# A nanobody against FliS, swap by swap

The target is the bacterial flagellar secretion chaperone FliS: MVQTQASNIYHRTAIETAEPIQLIILCYDAAINDLKRAAELHERREMNEAYRKIRHAQDIITELLVDLDYERGGDIARSLNRLYNFILRQLIGINSREDTSIYDHLVRILSELRDGWEAIRLSPSQTPVKVGLLPRNWQASA

The starting nanobody, numbered sequentially along its chain: QVQLQESGGGLVQAGGSLRLSCAASGSIFDLLSVGWYRQAPGKQREFVAISNIVGIRYAGSVKGRFTISRDNAKNTVYLQMNSLEPEDTAVYYCNVKDLDGEYWGQGTQVTVSA

Modelled complex:
């Protein structure tokens, strides 16, 4: 069946380019939801539960950070390294802050990046493939 | 602090093209995103095109007609607008987000006549 070969190539390419980016987006969504929930809990002074959400978000961001491939990702990977480290630094001591606006600030940053990943996922042929930014050996901690 | 100056707006007939420029003064080392928004008379400001660290996103109404780009050496962001329609008439604003905040230009008028 001659038509099968063209169909196989088409399907294989779509599958290979979509799955790793979707996993990154799921991690972003999980971290965003954690920080939104932590903000609500912080405002209610439920600090033990807020801390658990903060720790889970920290774990997610740490996994994204350590899985960066700088050889393949180049300047983009270095930029993500700086952003992830900034986020992690802000999460240190966040429990002691009276002002909870920092949660919204971090959610804004993550949401902006998440939208960028989504744009690549929906239009891979129009955007240079960011293969070097994908987790090299993803064993999801979610 | 980042200061933004748009240029390149003007009057053009439908089907024409314009290129908007946004020059940034000041340091923008840790940019989260750069982008363009627009506001037509009597309407709310809407996103047009956003380029962040990982990807580029366009509003559905401009996809395929507009292209965002930047020249890092000149610290400048561009919006190439092709196949302009009267509905594209608006004030166009440059937007930059870094880790600390969000910055807006003063806007440049684009008017597309039928």
């Amino acid at each position: 069946m001659v038509q099968t070969q063209a169909s196989n190539i088409y399907h294989r390419t779509a599958i290979e380019t979509a799955e790793p980016i979707q996993l990154i987006i799921l991690c972003y969504d999980a971290a965003i939801n954690d920080l939104k929930r932590a903000a609500e809990l912080h405002e209610r002074r439920e600090m033990n539960e807020a801390y658990r959400k903060i720790r889970h978000a920290q774990d997610i961001i740490t996994e994204l950070l350590v899985d960066l491939d700088y050889e393949r990702g180049g300047d983009i990977a270095r930029s993500l390294n700086r952003l992830y480290n900034f986020i992690l630094r802000q999460l240190i001591g966040i429990n002691s802050r009276e002002d909870t606006s920092i949660y919204d600030h971090l959610v804004r940053i993550l949401s902006e990046l998440r939208d960028g990943w989504e744009a690549i996922r929906l239009s891979p042929s129009q955007t240079p493939v960011k293969v070097g930014l994908l987790p090299r050996n993803w064993q999801a901690s979610a | 602090q980042v200061q933004l100056q748009e240029s390149g707006g003007g009057l053009v007939q439908a089907g024409g093209s314009l290129r908007l420029s946004c020059a940034a003064s000041g340091s923008i080392f840790d940019l989260l995103s750069v982008g363009w928004y627009r506001q037509a008379p009597g309407k709310q400001r809407e996103f047009v095109a956003i380029s962040n660290i990982v990807g580029i996103r366009y509003a559905g109404s401009v996809k395929g007609r507009f292209t965002i780009s930047r020249d890092n050496a000149k610290n400048t962001v561009y919006l190439q607008m092709n196949s302009l329609e009267p509905e594209d008439t608006a004030v166009y604003y440059c937007n930059v987000k870094d880790l600390d905040g969000e910055y807006w230009g003063q806007g440049t008028q684009v008017t597309v006549s039928a």

Every structure here is a model, and every effect on binding is computed rather than measured.

## CDR1 and CDR2 against the FliS helices

Trial 1 applies L32N + S33T to the starting design, our initial template. In CDR1, L32 rests against FliS I109, E112 and L113, while S33 hydrogen-bonds to FliS E112. The predicted effect is strongly negative, so the template stays. The variant cannot be placed reliably, but a polar amide is plausibly a poor substitute for leucine beside two hydrophobic side chains.

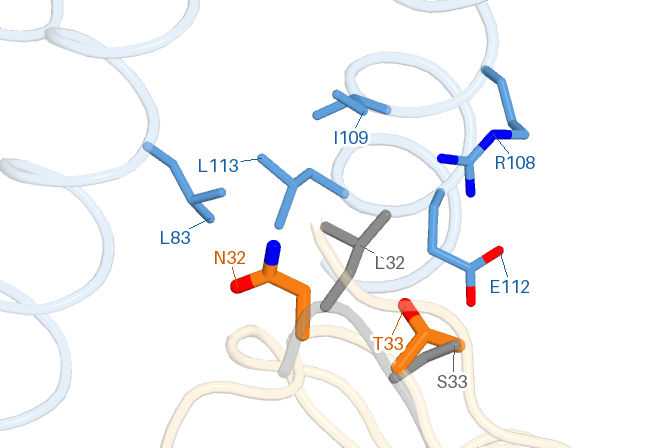
L32N + S33T laid onto the template's pose near FliS I109, E112 and L113, with old side chains gray, new ones orange and target residues blue. In every panel, a dashed line is a polar contact in that particular model; some don't hold up in repeat predictions, and the text doesn't count them.

Trial 2 makes L32I + G55A, changing the same leucine and a CDR2 glycine that grazes FliS G116 and I120. The predicted effect is positive, and this becomes the template. I32 trades FliS L113 for L83, and A55 settles against G116 and I120. As the binder repositions, its N52 gains a hydrogen bond to FliS E112 and its S33 loses one. The added methyl probably fills spare room, though either swap could be responsible.

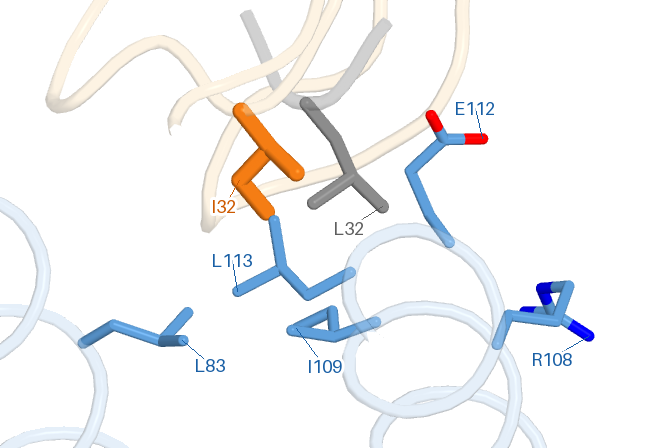
L32I beside FliS L83, I109, E112 and L113.

Trial 3 is N52K + I53K + R57K, all in CDR2. N52 hydrogen-bonds to the backbone and side chain of FliS E112, I53 touches FliS S79, L80 and L113, and R57 lies along FliS D115 and A119. A large negative effect is predicted, with no dependable model of the complex. Despite the nearby acids, burying lysine among leucines is likely to be costly.

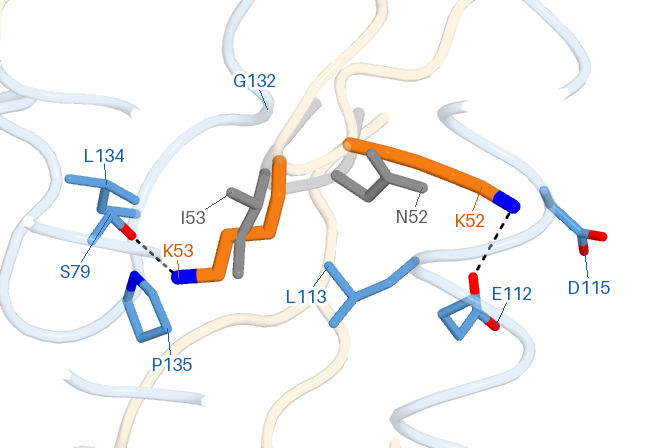
N52K + I53K near FliS S79, E112, L113 and D115.

Trial 4 combines I32F + I50Y + I53V. I32 and I53 cover the hydrophobic patch around FliS L80, L83 and I109, while I50 only brushes FliS E112. The predicted effect is sharply negative. The binding position becomes uncertain, perhaps because two aromatic rings crowd a surface that accommodates smaller side chains.

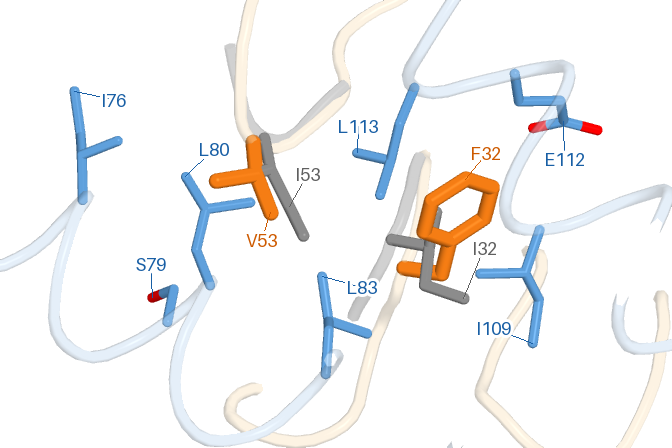
I32F + I53V among FliS L80, L83, I109 and L113.

Trial 5, N52L + I53T, replaces the asparagine bonded to FliS E112 and the isoleucine against FliS L80 and L113. Its predicted effect is strongly negative, and no trustworthy complex emerges. The pair may put polarity the wrong way round: leucine cannot hydrogen-bond through its side chain, and threonine brings a hydroxyl to a greasy surface.

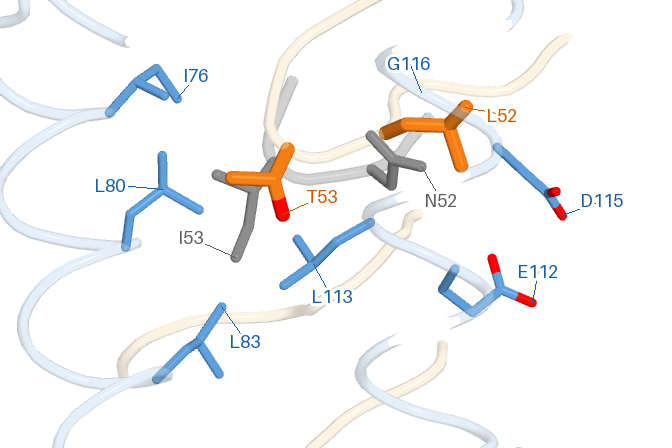
N52L + I53T near FliS L80, E112 and L113.

## The helical face and the CDR3 edge

Trial 6 makes I32N + D100E + G101E. I32 contacts FliS L83, I109 and E112, while the two CDR3 residues skim FliS H105. The predicted effect is large and negative. E100 reaches FliS F86, but N32 and E101 find no lasting partner. The binder moves, losing the salt bridge from its D30 to FliS R82 and bringing its K97 near the like-charged FliS R108. As in trial 1, lost hydrophobic contact at position 32 is a likely contributor.

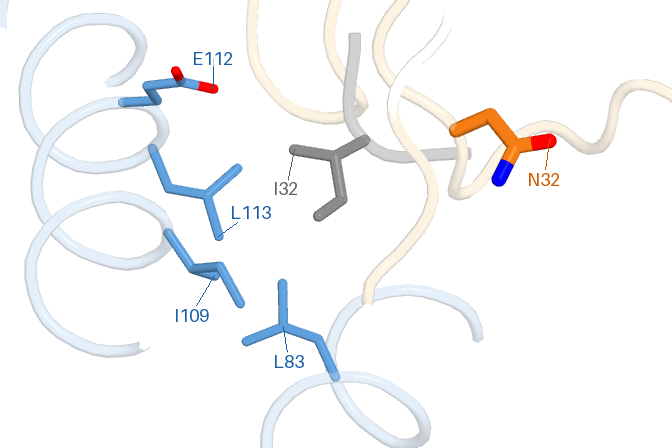
I32N beside FliS L83, I109, E112 and L113.

Trial 7 tries I32L + R57K + G101N, at positions facing FliS L83 and I109, D115 and A119, and H105, respectively. The prediction is a strongly negative effect. L32 resumes its original contacts, K57 and N101 hold none, and binder N52 loses a hydrogen bond to FliS E112. Leucine was tolerated at the start, so some of the cost may come from lysine failing to replace arginine's broad, flat tip.

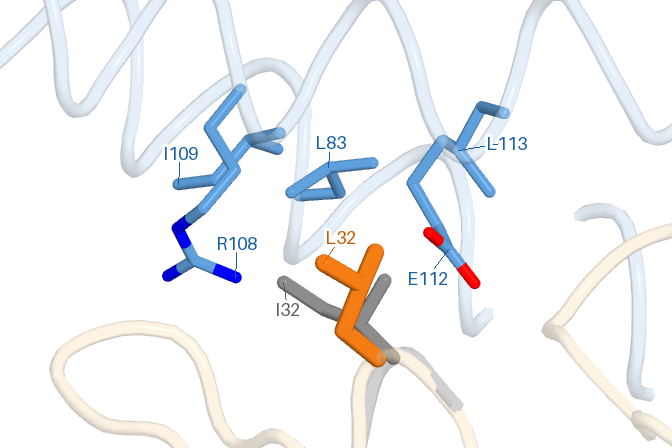
I32L beside FliS L83, I109, E112 and L113.

Trial 8 is I32Y + V54Y + G101Y. Besides I32 on the hydrophobic patch and G101 near FliS H105, it changes V54, which nestles among FliS L80, G116, W117 and I120. The predicted effect is heavily negative, and the binder finds no convincing placement. The hollow at FliS G116 may be too shallow for tyrosine, although any of the three rings could interfere.

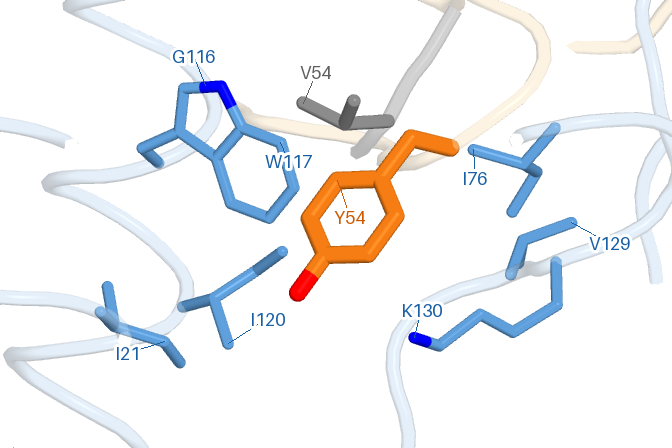
V54Y laid onto the template's pose near FliS G116, W117 and I120.

Trial 9 introduces D30P + L99P. D30 forms the salt bridge with FliS R82, and L99 touches FliS L83 and F86 while its backbone bonds to H105. Here the predicted effect is negative. P30 has no stable contact, and P99 keeps F86 and the backbone bond but loses L83. The missing charge, shorter reach and stiffer loops could all contribute.

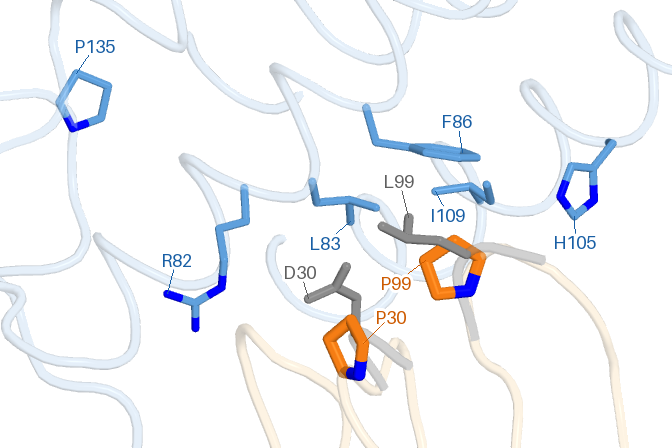
D30P + L99P near FliS R82, L83, F86 and H105.

## The CDR2 tip and its surroundings

Trial 10 makes I50E + N52R + I53W. I50 is at the fringe of FliS E112, N52 bonds to that glutamate, and I53 sits against FliS L80 and L113. A strongly negative effect is predicted, without a reliable structure. Arginine and tryptophan probably overfill their sites, and E50 could repel the target's glutamate.

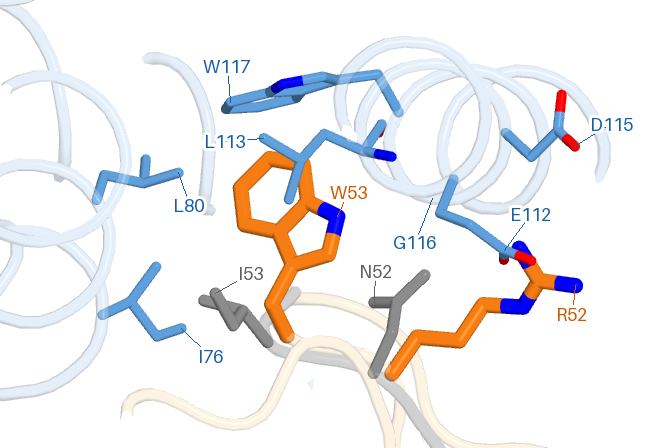
N52R + I53W near FliS L80, E112, L113 and W117.

Trial 11 pairs S27E + I53V. S27, in CDR1, has no persistent partner, while I53 contacts FliS S79, L80 and L113. The predicted effect is negative. E27 stays unengaged and V53 keeps all three neighbors, but binder N52 slips off FliS L113. Valine, one carbon smaller, may fill the site less well, though the contacts explain little and E27 may matter too.

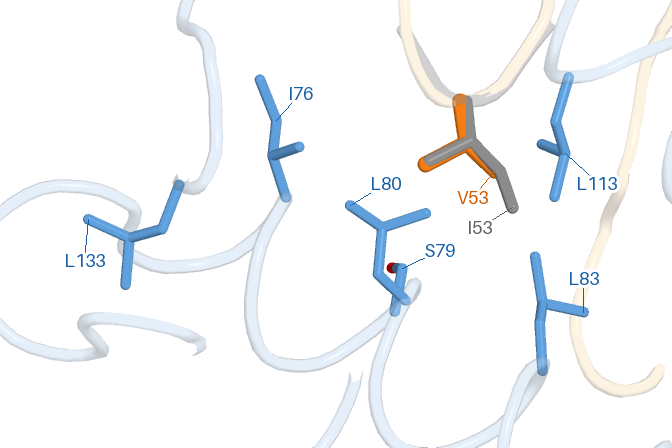
I53V beside FliS S79, L80 and L113.

Trial 12, D30I + A55G, changes the partner of FliS R82 and the alanine against FliS G116 and I120. The predicted effect is negative and large. I30 touches R82 without a salt bridge, G55 makes only glancing contact, and binder K97 loses its salt bridge to FliS E112. This fits a useful role for the methyl at 55, without separating it from the lost charge pairs.

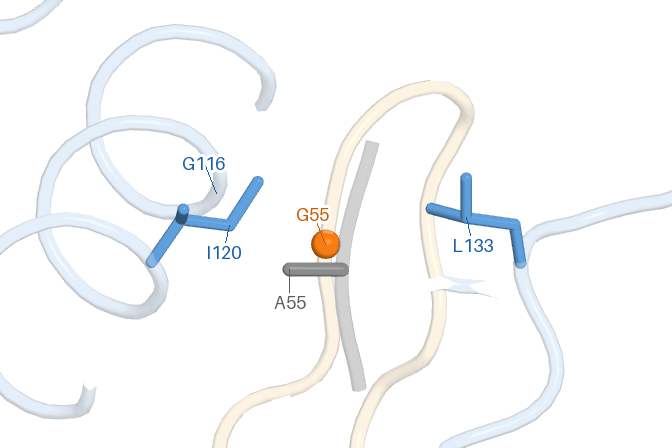
A55G near FliS G116, I120 and L133.

Trial 13 is L31I + I53L + V54I. L31 has no consistent contact, while I53 and V54 share FliS L80 and reach L113 and W117, respectively. The predicted effect is neutral, and the template is kept. I31 remains free, L53 lets go of FliS L80, and I54 adds FliS L113. Similar aliphatic side chains seem able to redistribute the packing here.

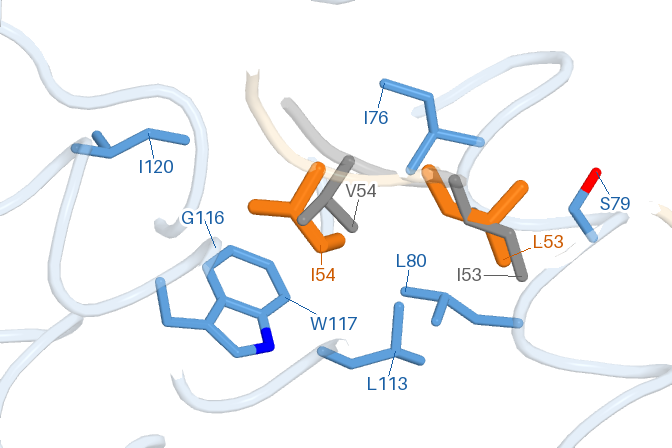
I53L + V54I among FliS L80, L113, G116 and W117.

## CDR1, CDR3 and the margins of the site

Trial 14 makes S27G + D98S + D100E. S27 is unengaged, and both aspartates lightly touch FliS H105. The predicted effect is positive, and all three swaps enter the template. Their own contacts are faint: G27 with FliS W138 and Q139, S98 with H105 and I109, and E100 with H105.

The larger change is around them. Binder I28 and D30 form backbone hydrogen bonds with FliS W138 and R136, and binder F29 meets FliS N137, while the salt bridges to FliS R82 and E112 from D30 and K97 disappear. Glycine's flexibility may help CDR1 pair with the target's C-terminal tail, but no trial isolates it.

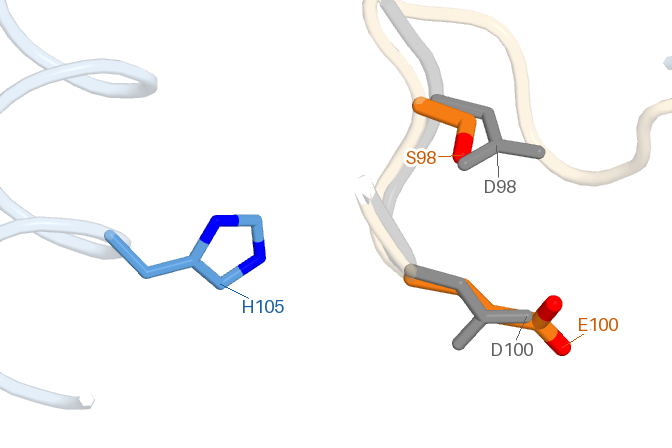
D98S + D100E beside FliS H105.

Trial 15 tries F29L + V34W + E102F. F29 touches FliS N137 and Q139, V34 touches FliS L134 and W138, and E102 forms a salt bridge with FliS R108. The effect is predicted to be negative. F102 lies against FliS H105, R108 and I109, but L29 and W34 lose the tail, as do the backbone bonds from binder I28 and D30. Tryptophan may occupy space the tail needs.

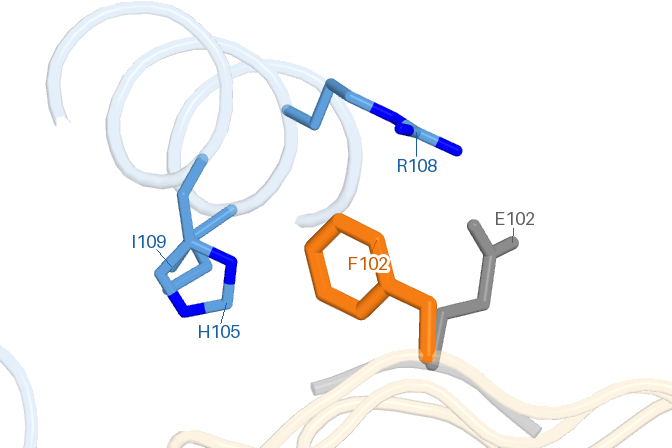
E102F near FliS H105, R108 and I109.

Trial 16 is I28L + N52S + I56T. I28 bonds to the backbone of FliS W138, N52 bonds to FliS E112, and I56 touches FliS V131. The predicted effect is essentially nil, so the template stands. L28 and T56 disengage, S52 keeps only light contact, and several links to the tail vanish. New contacts may compensate: binder I50 and K97 engage FliS E112, and binder V54 reaches FliS L113.

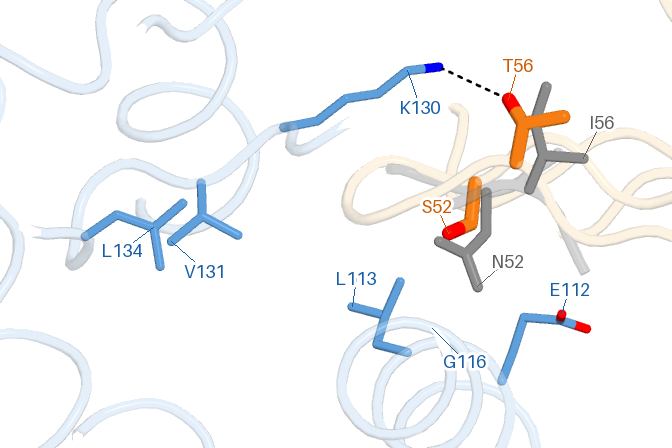
N52S + I56T near FliS E112, L113 and V131.

Trial 17 combines I28S + D30E + N52R. I28 and D30 hold the tail's backbone, D30 also forms a salt bridge with FliS R136, and N52 bonds to FliS E112. The predicted effect is strongly negative, with no credible placement. Every variant with a residue larger than asparagine at 52 has fared this way, suggesting tight space, although other swaps always came along.

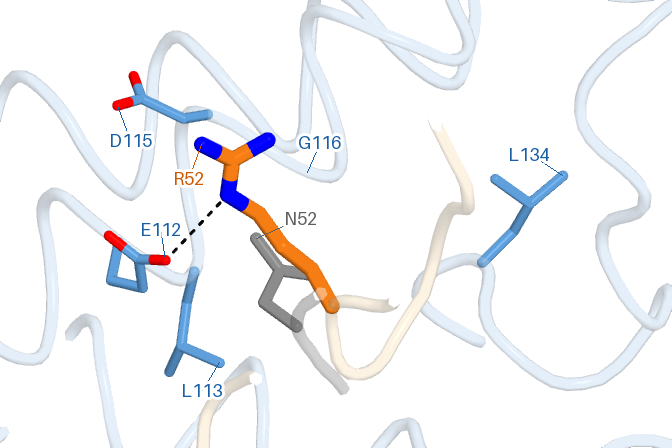
N52R near FliS E112, L113 and D115.

Trial 18 makes D30M + R57K + K97S. D30 pairs with FliS R136, R57 now forms a salt bridge with FliS E112 and lies over D115, G116 and A119, and K97 grazes the same glutamate. A large negative effect is predicted. S97 hydrogen-bonds to FliS E112 and M30 touches FliS R82, but K57 disengages and several tail contacts go. Losing two salt bridges probably outweighs these gains.

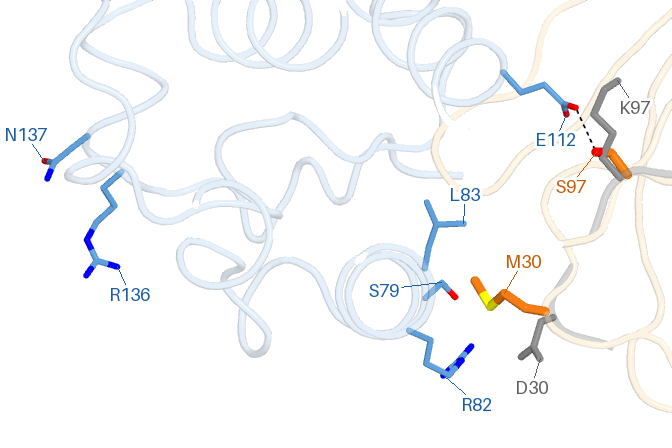
D30M + K97S near FliS R82, E112 and R136.

## The whole interface

The best design comes from trial 14 and carries S27G + L32I + G55A + D98S + D100E. Its complex is modelled with confidence, and the predicted effect relative to the start is strongly positive.

Its sequence: QVQLQESGGGLVQAGGSLRLSCAASGGIFDLISVGWYRQAPGKQREFVAISNIVAIRYAGSVKGRFTISRDNAKNTVYLQMNSLEPEDTAVYYCNVKSLEGEYWGQGTQVTVSA

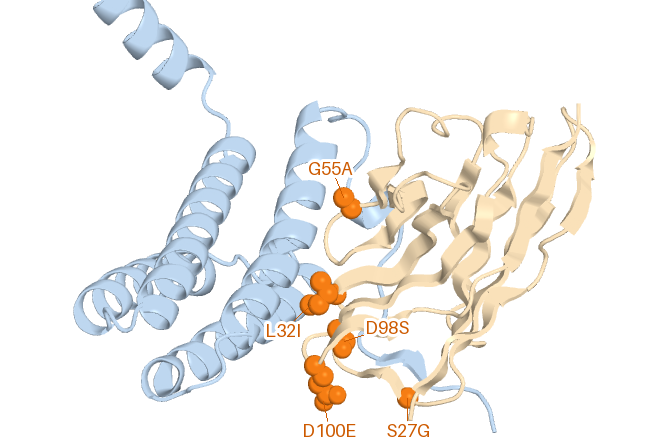
The final complex, with FliS pale blue, the nanobody pale orange and side chains that differ from the start as orange spheres.

The predictions favor a binder that covers the hydrophobic helical face of FliS with modest aliphatic side chains: isoleucine at 32 against FliS I109 and L113, isoleucine or leucine at 53, valine or isoleucine at 54, alanine at 55 over FliS G116, and leucine at 99 against FliS L83 and F86. Around FliS E112, they favor a small polar residue at binder position 52 and arginine at 57, with binder E102 answering FliS R108.

The best model also holds the FliS tail, from L134 to Q139, through the backbone of binder residues 28, 30 and 31, the charge of D30, and side chains including F29, L31 and V34. The neutral trial 16 suggests that some of this grip can be traded for contacts elsewhere.

Because the swaps came in groups, the cautions are inferences. The predictions favor avoiding polar or aromatic residues at binder positions 32 and 53, bulk at 34, 52 and 54, lysine at 57, and loss of the aspartate at 30.